Sequence variants of a minibinder against a bacterial flavodoxin domain-containing protein

The target was a bacterial flavodoxin domain-containing protein.

Target sequence: MKTAIIYASSHHGNTKKLVDAIAKENQVDAIDIISEKDADISDYDFIGIASGIVFSKYYPQILEYLEKKLPAGKKVFFIHTAGDPRENQNGSAKKITDERECEYLGTYFCKGFDTFGPFKIIGGINKKHPDQSDIDGAVKFFDGIKRKYIFQVYPVSYECN

Starting binder: QPDVSYEEFKKIGNEAKRILGAKSPRMQKFVILFNAHSDMELVDRLFEELMNDPEFMKAIKEAREKVLQ

All structures and outcomes here were predicted by computer, and none was tested at the bench.

1. The first candidate combined Phe9→Met and Phe34→Trp. In the starting binder, which served as the first template, Phe9 on helix 1 lay against target Pro118, Phe119, Ile122 and Ile125, while Phe34 on helix 2 touched target Pro118. Predicted binding was far weaker than the template's. The candidate could not be placed reliably on the target, and this pair alone could not show which mutation was responsible.

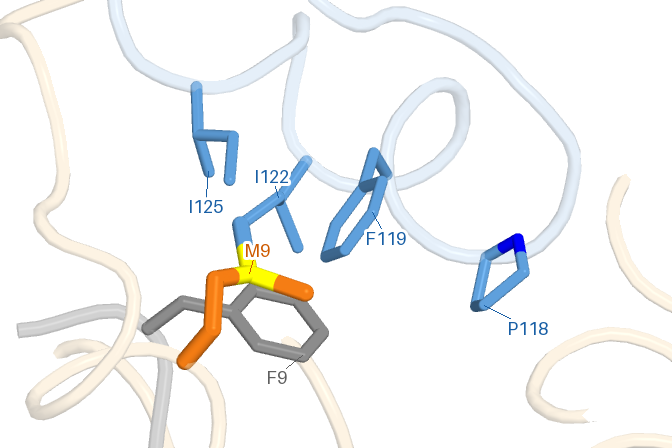
Phe9→Met, with the old side chain in gray, the new one in orange, and target Pro118, Phe119, Ile122 and Ile125 in blue. These views use one predicted model apiece and draw its polar contacts as dashes; the text goes by what most predictions agree on, which may be fewer bonds.

2. Tyr6→Glu changed a helix 1 residue that rested on target Asp84, Phe119 and Ile125. The candidate was computed to be a far worse binder than the template. No dependable binding arrangement emerged. Glutamate probably failed to replace the ring's cover of the hydrophobic residues, and it would also have brought a negative charge near target Asp84.

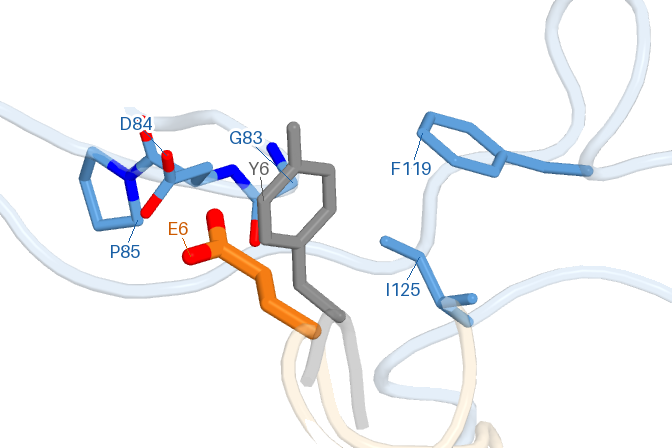
Tyr6→Glu, laid onto the template's pose, with target Asp84, Phe119 and Ile125.

3. Tyr6→Glu returned alongside Ile60→Leu, at a helix 4 position that only grazed target Ile122. This candidate was judged likely to bind far less avidly than the template. Its placement was again uncertain, and the conservative exchange at position 60 evidently did not make up for losing the tyrosine.

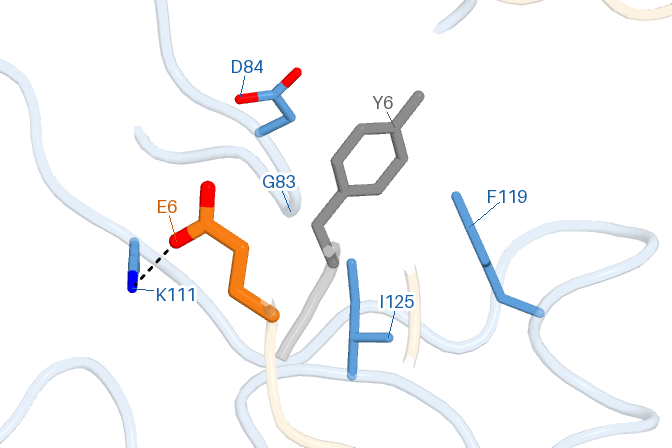
Tyr6→Glu near target Asp84, Lys111, Phe119 and Ile125.

4. Ser38→Gly removed a small side chain from a binder loop that leaned on target Phe55. The modelled interaction was essentially unaffected, and the template stayed. Gly38 scarcely reached Phe55, and binder Leu33 lost target Ile121, but binder Met40 picked up Phe55 and binder Phe34 gained target Phe119. These small shifts may have cancelled out.

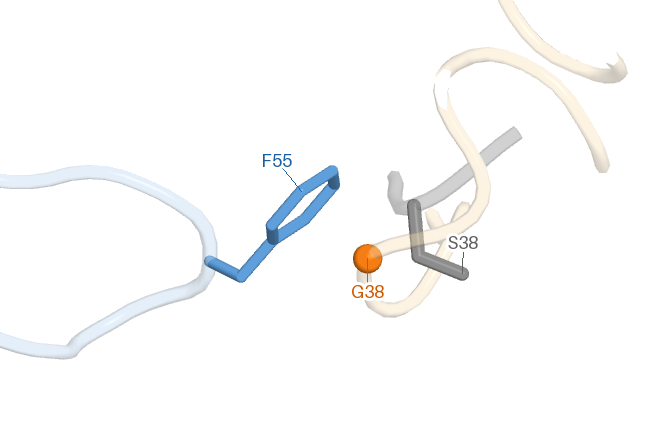
Ser38→Gly beside target Phe55.

5. Phe34→Trp and Ser38→Val altered the residues touching target Pro118 and Phe55, respectively. The prediction was for poorer binding, so the pair was dropped. There was no trustworthy model of the complex, and thus no contacts to explain the loss.

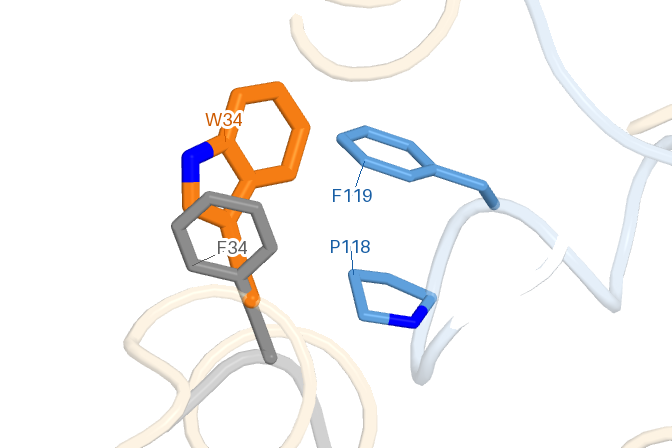
Phe34→Trp beside target Pro118 and Phe119.

6. Phe34→Trp was next made alone, enlarging the ring that sat on target Pro118. With this mutation, the binder was expected to grip more tightly, and it became the template. Trp34 kept the same partner, perhaps giving the proline a broader aromatic face to lie on. By comparison, Phe9→Met appeared to be the harmful mutation in candidate 1, and Ser38→Val in candidate 5. A loop that accepted serine or glycine may have been unable to accommodate branched valine.

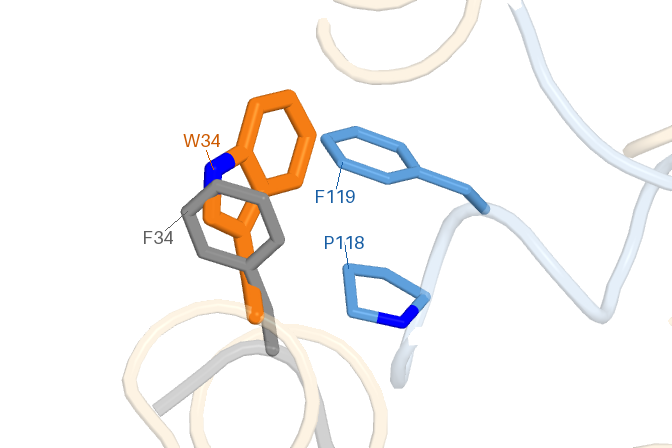
Phe34→Trp with target Pro118 and Phe119.

7. Phe9→Met was paired with Pro54→Glu. Phe9 contacted target Pro118, Phe119, Ile122 and Ile125, whereas Pro54, on helix 4, had no lasting contact with the target. The candidate was predicted to show far weaker binding than the template. It found no reliable position on the target. Together with candidate 1, this suggested that flexible methionine, although hydrophobic, could not fill the patch as a flat, rigid ring did.

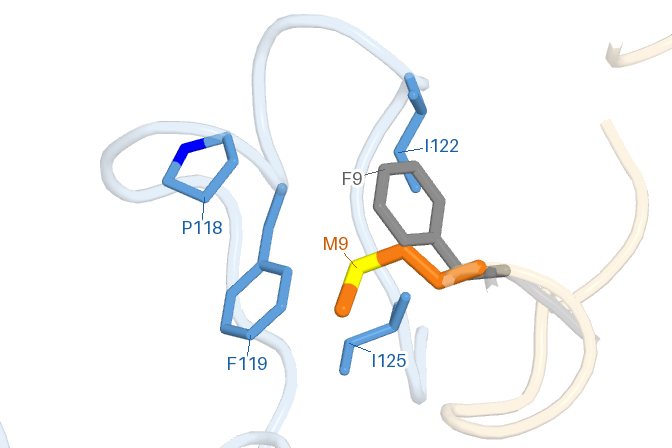
Phe9→Met among target Pro118, Phe119, Ile122 and Ile125.

8. Ser5→Asp came with Met51→Val. Ser5, in the binder's N-terminal loop, brushed target Ile125 and Asn126, and Met51 on helix 3 lay against target Ile121. The candidate was a far better binder in the prediction, and both mutations entered the template. Asp5 kept those light contacts and just reached target Lys111, Val51 only skimmed Ile121, and binder Asp3 gained a hydrogen bond to the backbone of target Lys128. A negative charge near lysines may have helped seat the loop, but neither mutation was tested alone.

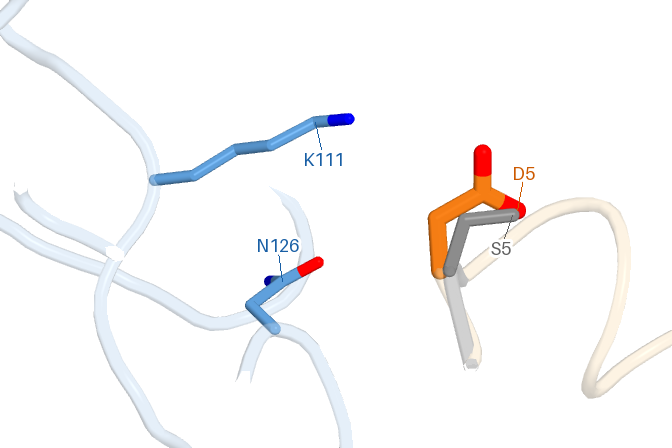
Ser5→Asp near target Lys111 and Asn126.

9. Ser38→Gly was tried on this template, where the serine made only glancing contact with target Phe55. The candidate was expected to bind about as well as the template and was not carried forward. Glycine's contact was similarly faint, so the serine side chain seemed to contribute little.

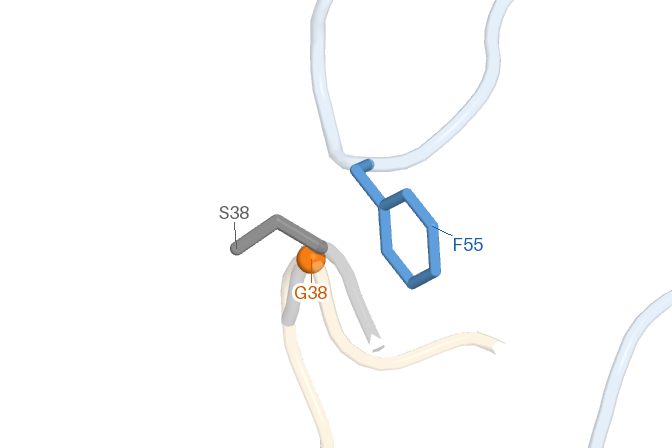
Ser38→Gly with target Phe55.

10. Asp3→Thr was combined with Phe9→Tyr. Asp3 hydrogen-bonded to the target backbone at Asn126, Lys127 and Lys128, and Phe9 covered the hydrophobic patch around target Phe119. Interaction was strongly disfavoured in the prediction. No credible complex was obtained. Threonine may have failed to reproduce the carboxylate's hydrogen bonds, or tyrosine may have pushed a hydroxyl into nonpolar surroundings; the effects could not be separated.

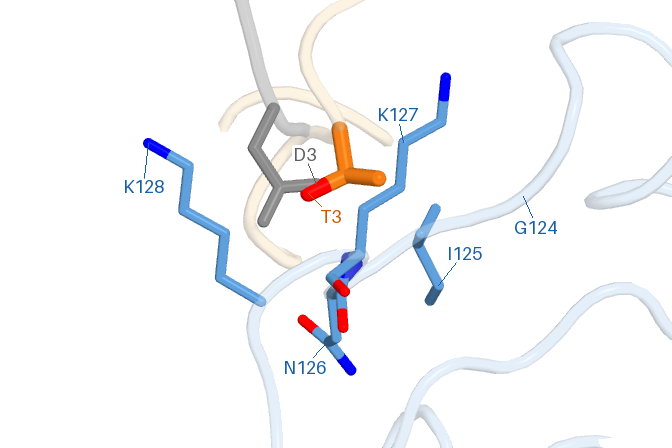
Asp3→Thr, laid onto the template's pose, with target Asn126, Lys127 and Lys128.

11. Val4→Gly changed a loop residue that nestled against target Ile122 and Ile125 and shared a backbone-to-backbone hydrogen bond with target Asn126. This one was dropped, with far worse predicted binding. Gly4 kept the hydrogen bond but lost the packing. Binder Asp3 also lost its bonds to target Asn126 and Lys127, and binder Phe9 lost Ile125. Valine probably held the loop in place for its neighbours, which flexible glycine could not do.

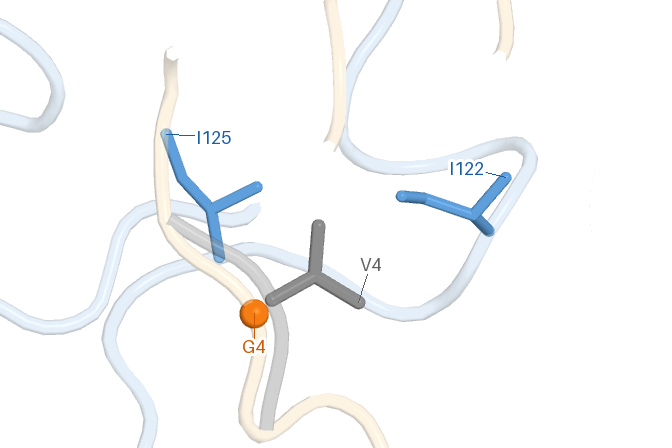
Val4→Gly beside target Ile122 and Ile125.

12. Tyr6→Val and Ile60→Trp replaced the ring on target Asp84, Phe119 and Ile125 and a helix 4 residue that now rested on target Ile121. Once these were made, the modelled grip was far looser than the template's. Val6 no longer reached Ile125, while Trp60 touched target Ile121 and Ile122. Binder Phe30 and Trp34 gained packing, but binder Val43 left target Phe55, and binder Arg64 lost both a hydrogen bond to the Ile122 backbone and its closeness to like-charged target Lys127. Losing the tyrosine was a plausible cause, though the bulky tryptophan could also have shifted the interface.

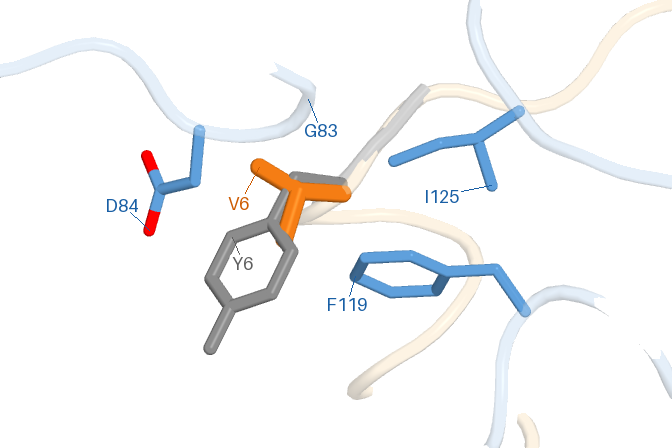
Tyr6→Val with target Asp84, Phe119 and Ile125.

13. Leu33→Lys and Phe56→Ser changed a helix 2 residue lying on target Gly117 and Pro118 and a helix 4 residue lying on target Ile121. Computed binding was far weaker than the template's. The candidate had no well-defined placement. Both mutations put polar groups where nonpolar surfaces had met, so either could have done the damage.

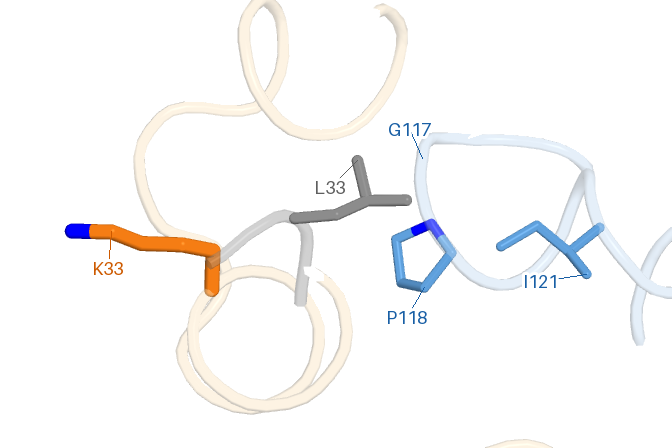
Leu33→Lys, laid onto the template's pose, with target Gly117, Pro118 and Ile121.

14. Val43→Phe enlarged a helix 3 residue in contact with target Phe55. The candidate was modelled as a worse binder than the template. Phe43 settled on target Gly117 instead, binder Leu33 moved from Gly117 to target Ile121, and binder Met40 lost target Phe116. The ring was probably too large for the valine's space and disturbed its neighbours.

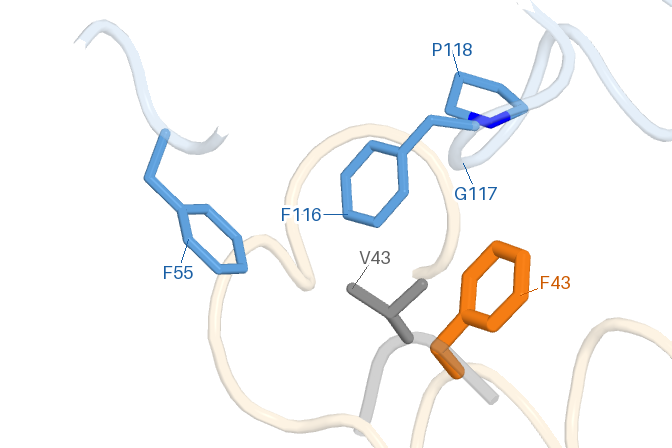
Val43→Phe among target Phe55, Phe116, Gly117 and Pro118.

15. Phe47→Ala removed a helix 3 ring that pressed on target Lys120 and Ile121. The candidate was predicted to bind more avidly and became the template. Ala47 only brushed target Gly117 and Lys120. However, binder Glu48 formed a salt bridge with Lys120, binder Leu50 reached Ile121, and binder Trp34 gained target Phe119, although binder Arg64 lost its hydrogen bond to target Ile122. The ring may have been propping the surfaces apart despite its own contacts.

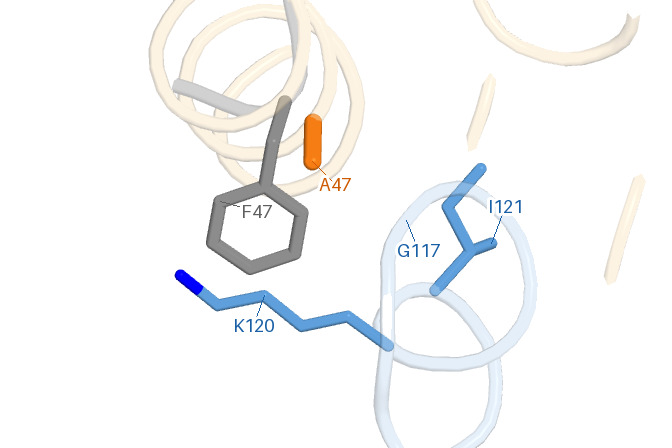
Phe47→Ala near target Gly117, Lys120 and Ile121.

16. Tyr6→Arg and Leu33→Phe replaced the tyrosine on target Asp84, Phe119 and Ile125 and the leucine on target Gly117 and Pro118. The computed interaction was heavily disfavoured relative to the template. No dependable arrangement was found. Arginine could in principle have paired with Asp84, but any such benefit was apparently outweighed by loss of the ring, crowding at position 33, or both.

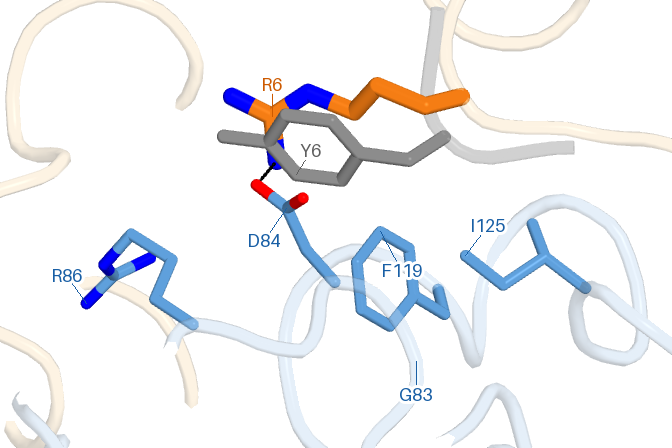
Tyr6→Arg with target Asp84, Arg86, Phe119 and Ile125.

The best design overall was candidate 15, which carried Ser5→Asp, Phe34→Trp, Phe47→Ala and Met51→Val. Its interface was modelled with confidence, and its predicted binding was far better than the starting binder's.

Final sequence: QPDVDYEEFKKIGNEAKRILGAKSPRMQKFVILWNAHSDMELVDRLAEELVNDPEFMKAIKEAREKVLQ

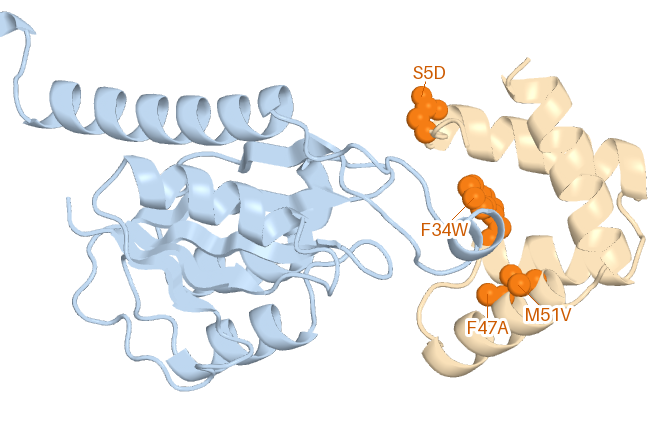
The whole final complex, with the target in pale blue, the binder in pale orange, and side chains that differ from the start as orange spheres.

The predictions favoured a binder that covered target Pro118, Phe119, Ile121, Ile122 and Ile125 with well-fitted hydrophobic side chains. On the binder, that meant aromatic Tyr6 and Phe9, tryptophan at position 34, and Leu33 over target Gly117 and Pro118, with nonpolar Phe30, Leu50, Val51, Phe56, Met57 and Ile60 gathered around target Ile121. Binder Asp3 and Val4 fastened the N-terminal loop to the target backbone around Asn126, with the valine side chain supplying packing. Binder Asp5 and Val51 were favoured as a pair.

On the binder's helix 3, the predictions preferred modest size: valine at 43, which joined Met40 against target Phe55 and Phe116, and alanine at 47, with Glu48 reaching target Lys120. Binder position 38 accepted serine or glycine, but apparently not valine. The predictions argued against replacing the residues at 6 and 9, putting glycine at 4, placing large rings at 43 or 47, or making 33 and 56 polar together.